Nanobody mutations against the Clp protease adapter ClpS

Target, the ATP-dependent Clp protease adapter protein ClpS from Planctomycetota: MSVPQIAAPAKENEAARREKPRRAPRYRVLLHNDHVTPMDFVVAMLLRHFHKTEHEAQRLTWEAHTRKVSLIAVLPLEQAEFRVAQVHAIARPRKFPLTLTYEPEE

Starting nanobody (VHH): QVQLVESGGGLVQSGDSLRLSCTASGRDLKFFMMGWYRQAPGKRRELVADITYSGGANYADSVKGRFTISRDNTKDTVYLQMNSLKPEDTAVYYCNALDFLTVEEYWGKGTQVTVSS

Co-folded model of the target and the binder:
Amino acid sequence: MSVPQIAAPAKENEAARREKPRRAPRYRVLLHNDHVTPMDFVVAMLLRHFHKTEHEAQRLTWEAHTRKVSLIAVLPLEQAEFRVAQVHAIARPRKFPLTLTYEPEE
Amino acid sequence: QVQLVESGGGLVQSGDSLRLSCTASGRDLKFFMMGWYRQAPGKRRELVADITYSGGANYADSVKGRFTISRDNTKDTVYLQMNSLKPEDTAVYYCNALDFLTVEEYWGKGTQVTVSS
């Protein structure tokens, strides 16, 4: 009997549900280069929505500018979705094509 | 609260130069984009040029090569050097400031530029 198709990890953990399980999938949030969005704006978005220090935000922005993309955060899905949506909602009315994406870490 | 005060408008002839100034006061402008819009009678307000605190400048196609925007962050002042003026440049020029952190936008009261042929 019973071949449970348990996708559950080997570690039995039922205490933390979807709020903050220690194995919640994490997502890599990527900042993509473009030639229109001002770098100062990108820095401001990283400060406000990703809580970077000014030095970190400047480095991440420059990395995207020089290497096409930079990894700015690793977050649970809800946080990645929320923060990316916030930045896009500010950028698009200003015609800034600033693009953030997120993808599973694994 | 940011207040913007323009100066430097006037009447000039075609081919002349004019320099506009806009001084901002009220708070730290580190993440502000500042610039100039213009509105001719019967037309929509249009971007002329803007510049970020770090010096990234952008221009409307109609003024590229003739106008230069610059910014003196120690005086909180943005300048628009307008060379080779044409009658089509006649408009009220408005200073604009956009705070990238709060998305708040501020406007000056405008200064008239008139270019006669």

The site was mostly helical, with nonpolar target residues (P38, F41, V43, A44, L47, I90, F96) alongside charged ones (D40, R48, E54, R94). Numbering runs sequentially along each chain, without an antibody scheme. All structures and binding effects here were predicted by a model, and experiments might show otherwise.

Round 1 tried T52N in CDR2, where the threonine rested against target P38 and D40. The variant was predicted to bind more weakly than the starting nanobody, which remained the working design. N52 kept D40 but lost P38, which binder M33 now touched. A polar amide probably suited the proline ring less well than threonine's methyl group did.

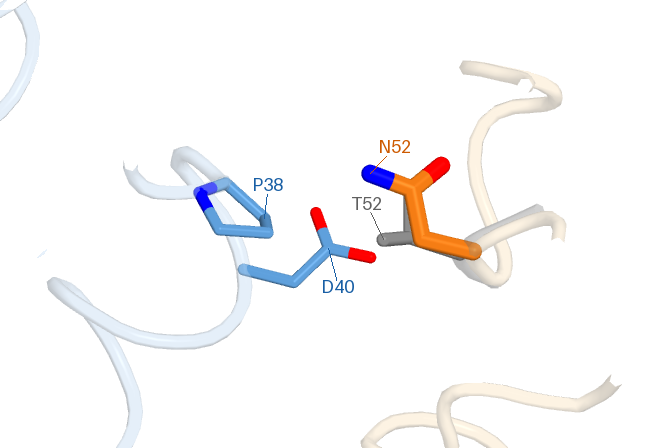
T52N beside target P38 and D40, with the old side chain in gray, the new one in orange and target residues in blue. Each close-up shows one of several predicted models, with close polar atoms joined by dashes; the text goes by what most predictions agree on, which may be fewer bonds.

Round 2 made V103S in CDR3, replacing a valine that lay against target I90. Tighter binding was computed, and the mutation was carried forward. S103 gave up I90 for a hydrogen bond to target R48, which apparently more than repaid the lost packing.

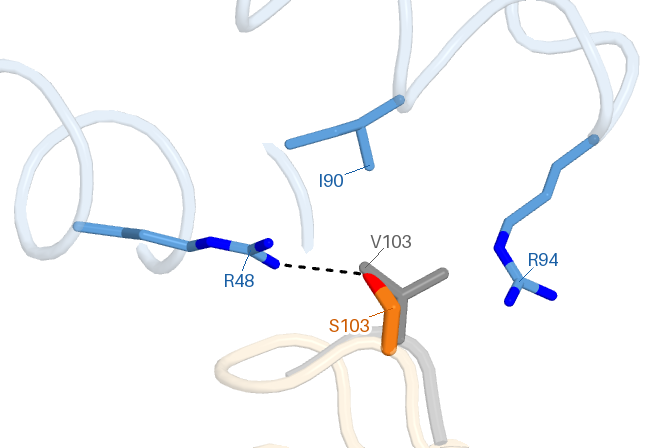
V103S with target R48, I90 and R94.

Round 3 combined Y53R and S54I in CDR2. Y53 only grazed target D40, while S54 held it through backbone and side-chain hydrogen bonds. The pair's predicted effect was to weaken binding greatly, and it was dropped. The variant could not be placed reliably on the target, so neither a contact nor a single mutation could be blamed.

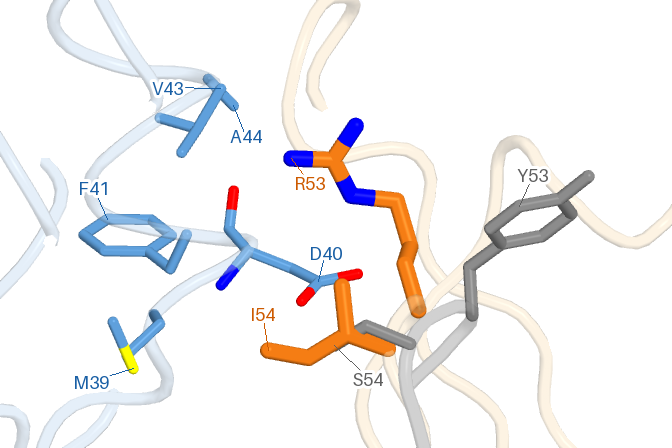
Y53R and S54I laid onto the earlier design's pose, near target M39, D40, F41, V43 and A44.

Round 4 tried S103L, removing the serine that bonded to target R48. Modelled binding improved, and L103 entered the working design. The leucine lay against both R48 and I90 of the target, suggesting that a longer nonpolar side chain could regain the isoleucine while also reaching the arginine.

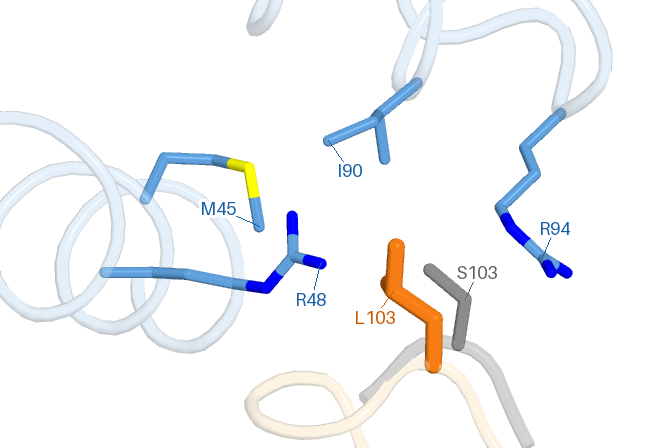
S103L with target M45, R48, I90 and R94.

Round 5 made S54N, at the serine hydrogen-bonded to target D40. The mutation was expected to weaken binding sharply and was not kept. N54 retained both kinds of hydrogen bond and added packing against D40, so the contacts did not explain the loss.

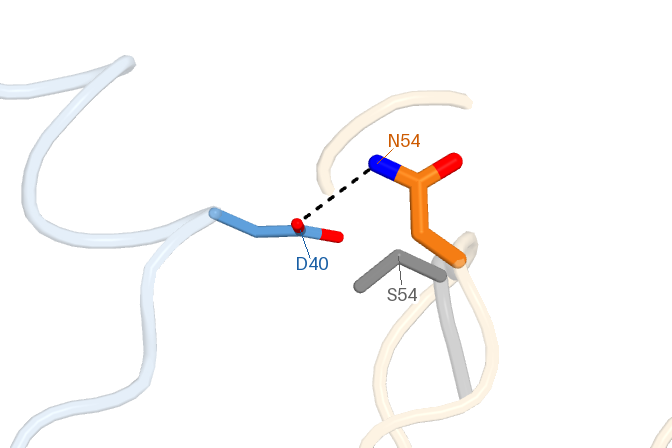
S54N beside target D40.

Round 6 paired F31Y in CDR1 with T52V. F31 sat on target V43, A44 and L47, and T52 on target P38 and D40. Predicted binding was about on par with the working design, which stayed as it was. Y31 traded A44 for a hydrogen bond to target E54, V52 kept the threonine's contacts, and binder F100 picked up A44. Gains and losses may have cancelled.

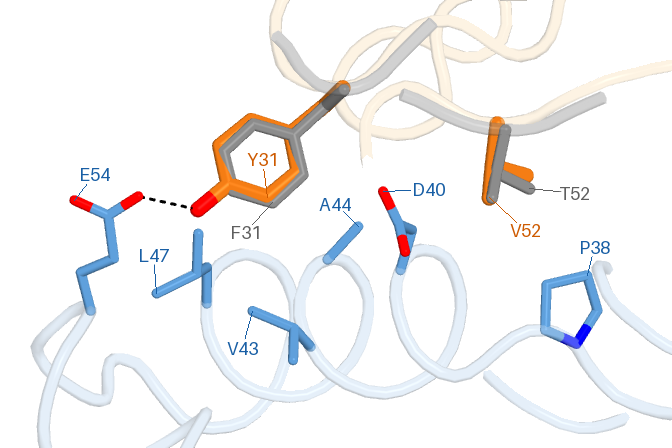
F31Y and T52V with target P38, D40, V43, A44, L47 and E54.

Round 7 tried F31H, again replacing the ring that covered target V43, A44 and L47. Much weaker binding was computed, and F31 stayed. H31 formed a hydrogen bond to target E54 but lost the nonpolar patch. Tyrosine had reached the same partner while keeping most of that patch, so the packing was probably what mattered.

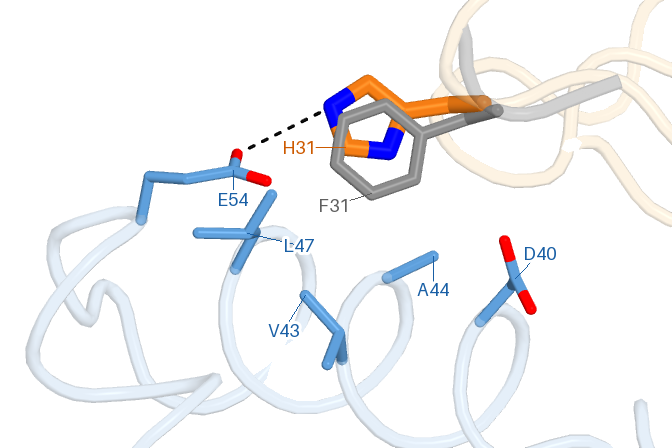
F31H with target D40, V43, A44, L47 and E54.

Round 8 made M33L in CDR1, where the methionine just brushed target F96. The modelled effect was to leave binding much as it was, and M33 was retained. L33 had no lasting contact with the target, consistent with a position that contributed little.

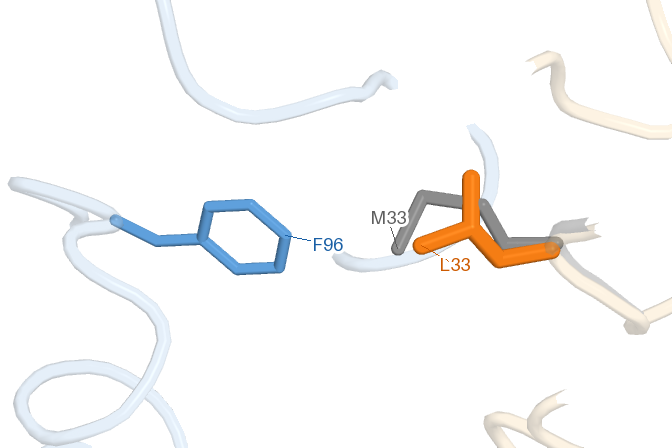
M33L near target F96.

Round 9 tried F100W in CDR3, where the phenylalanine pressed against target D40 and F41. Predicted binding was badly impaired, and the mutation was dropped. W100 kept those contacts and also touched target P38 and F96, but binder L98 came away from target R94. The larger ring may have fitted only at the expense of the surrounding loop.

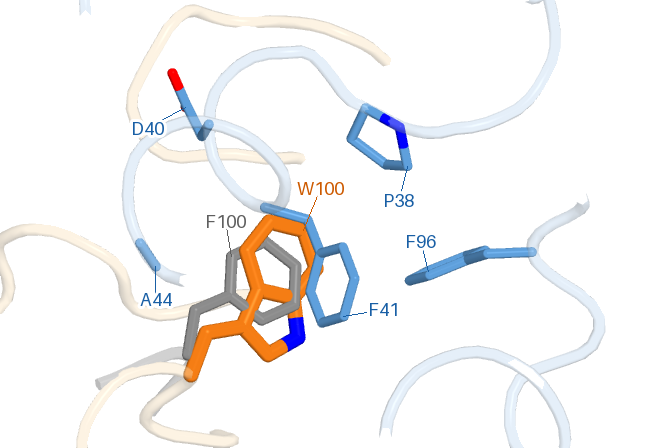
F100W with target P38, D40, F41, A44 and F96.

Round 10 made L98H in CDR3, at the leucine lying against target R94. It was expected to leave binding about the same, and L98 stayed. H98 preserved the packing and added a hydrogen bond to R94, whose benefit was perhaps offset by the cost of taking a polar ring out of water.

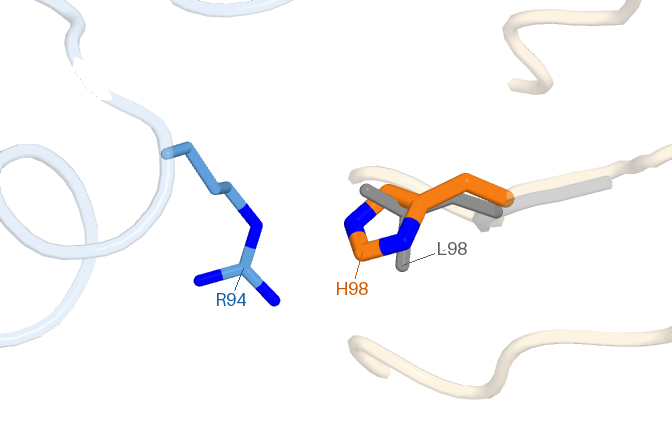
L98H beside target R94.

Round 11 combined Y53D and F100D. Y53 had a backbone hydrogen bond to target D40, and F100 lay on target D40 and F41. The variant was predicted to bind far more weakly than the working design and was discarded. No dependable pose emerged. New carboxylates near D40 could have been repelled, and both aromatic rings were gone, but the mutations' effects could not be separated.

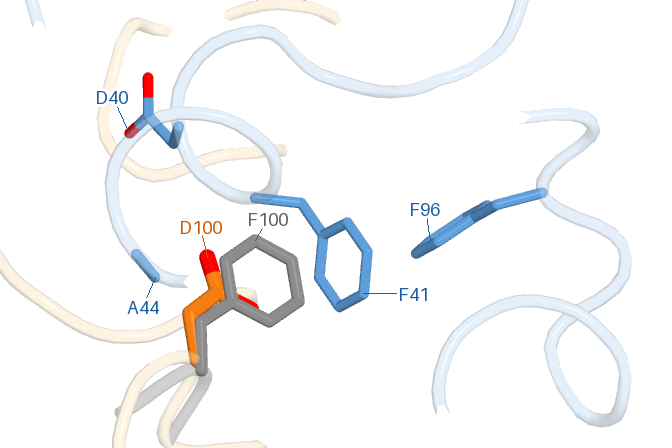
F100D laid onto the earlier design's pose, with target D40, F41, A44 and F96.

Round 12 tried L101Y in CDR3. The leucine touched target A44 and L47 and made a backbone hydrogen bond to target R48. Computed binding was much weaker, so L101 remained. Y101 kept that bond and L47, but leaned on R48 instead of A44. The ring was possibly too bulky to settle against the small alanine.

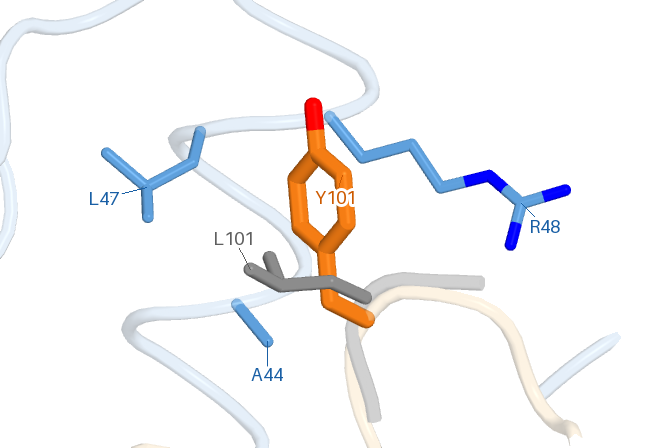
L101Y with target A44, L47 and R48.

Round 13 paired K30R in CDR1 with E105W in CDR3. K30 formed a salt bridge with target E54, while E105 then had only marginal contact with target R94. Their predicted effect was to weaken binding severely, and neither was kept. R30 maintained the salt bridge and W105 still only skimmed R94, so the contacts offered no explanation. Losing a negative charge near R94 may have contributed.

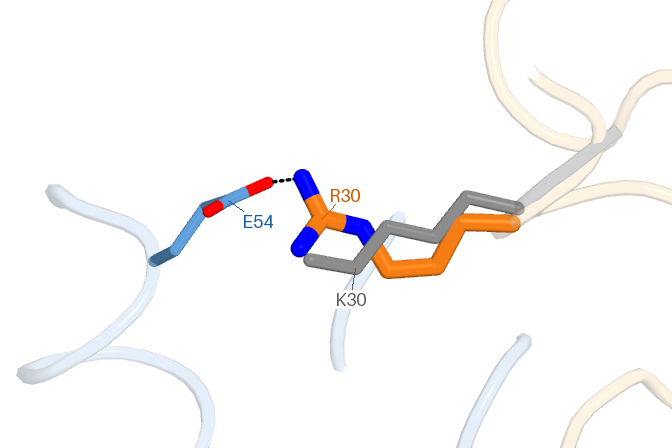
K30R beside target E54.

Round 14 made L98A, shortening the side chain that rested on target R94. Modelled binding was heavily impaired, and the leucine was retained. A98 made no consistent target contact, and the nanobody shifted its pose. Since histidine had been tolerated, this position seemed to need enough bulk to reach R94.

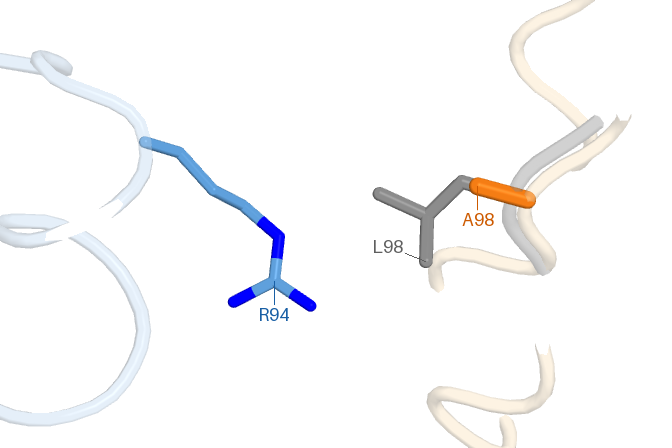
L98A beside target R94.

Round 15 combined S54W and L103M. S54 hydrogen-bonded to target D40, and L103 lay against target R48 and I90. The pair was expected to improve binding, and both joined the working design. W54 kept the backbone bond and laid its side chain against D40, while M103 left R48 to touch target F41, I90 and R94. Binder T52 also gained a hydrogen bond to D40, and binder E105 formed a salt bridge with R94. A closer fit in both regions was a plausible cause, though neither mutation could be credited alone.

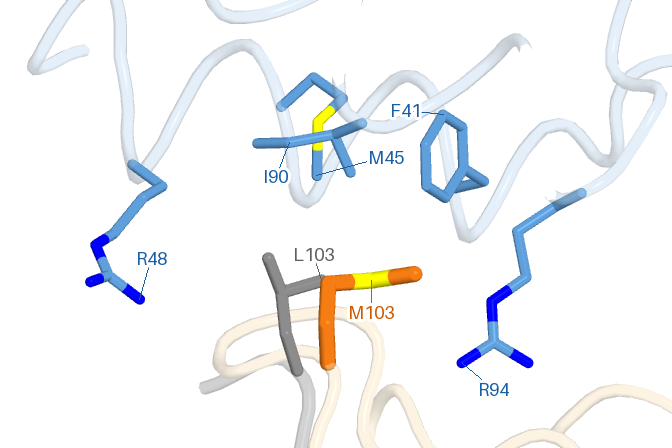
L103M with target F41, M45, R48, I90 and R94.

Round 16 tried W54G, removing the ring that lay against target D40. The variant was predicted to bind far more weakly than the working design, and W54 stayed. G54 retained only the backbone hydrogen bond. Lost packing or a more flexible loop could account for the drop.

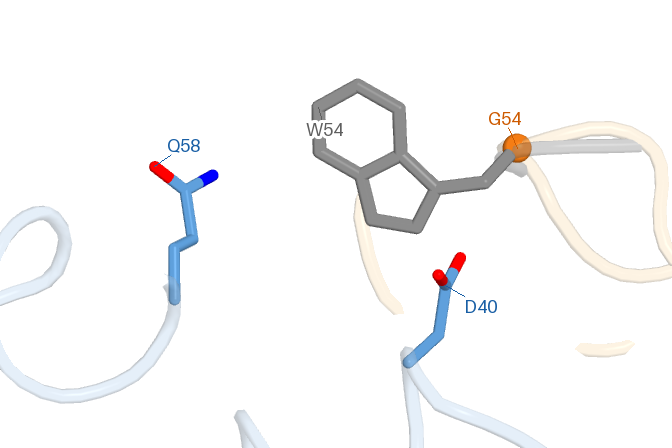
W54G with target D40 and Q58.

The best design overall came from round 15 and differed from the start by S54W and V103M. It was predicted to bind far better than the starting nanobody, with a confidently modelled interface.

Final nanobody: QVQLVESGGGLVQSGDSLRLSCTASGRDLKFFMMGWYRQAPGKRRELVADITYWGGANYADSVKGRFTISRDNTKDTVYLQMNSLKPEDTAVYYCNALDFLTMEEYWGKGTQVTVSS

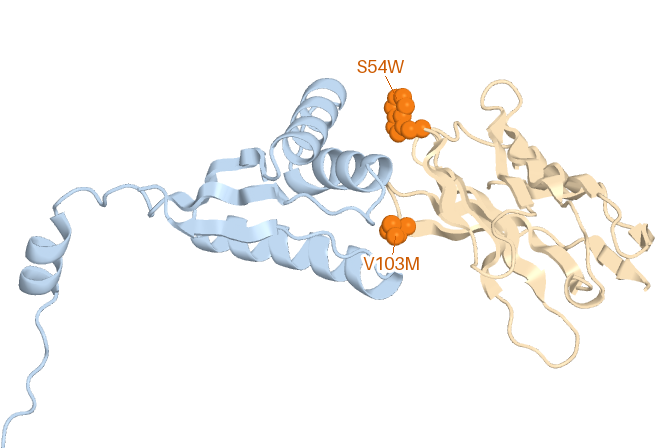
The whole final complex, with the target in pale blue, the binder in pale orange and the changed side chains, W54 and M103, as orange spheres.

The predictions favored a binder that covered the target's nonpolar surface with well-sized hydrophobic side chains: F31 on target V43, A44 and L47; F100 on target P38, F41 and F96; and L101 on target A44 and L47. Binder position 103 did best with a long nonpolar side chain reaching target I90, and position 98 needed the bulk of leucine or histidine against target R94. Around target D40, the favored arrangement was binder T52 with W54, the latter tested only alongside M103. Salt bridges from binder K30 and E105 to target E54 and R94, respectively, completed the interface.

The predictions disfavored larger rings at binder positions 100 and 101, histidine at 31, alanine at 98, asparagine at 52 or 54, glycine at 54, and paired aspartates near target D40. Added contacts did not by themselves ensure better predicted binding, and the designs that kept the packing at 31, 98, 100 and 101 fared best.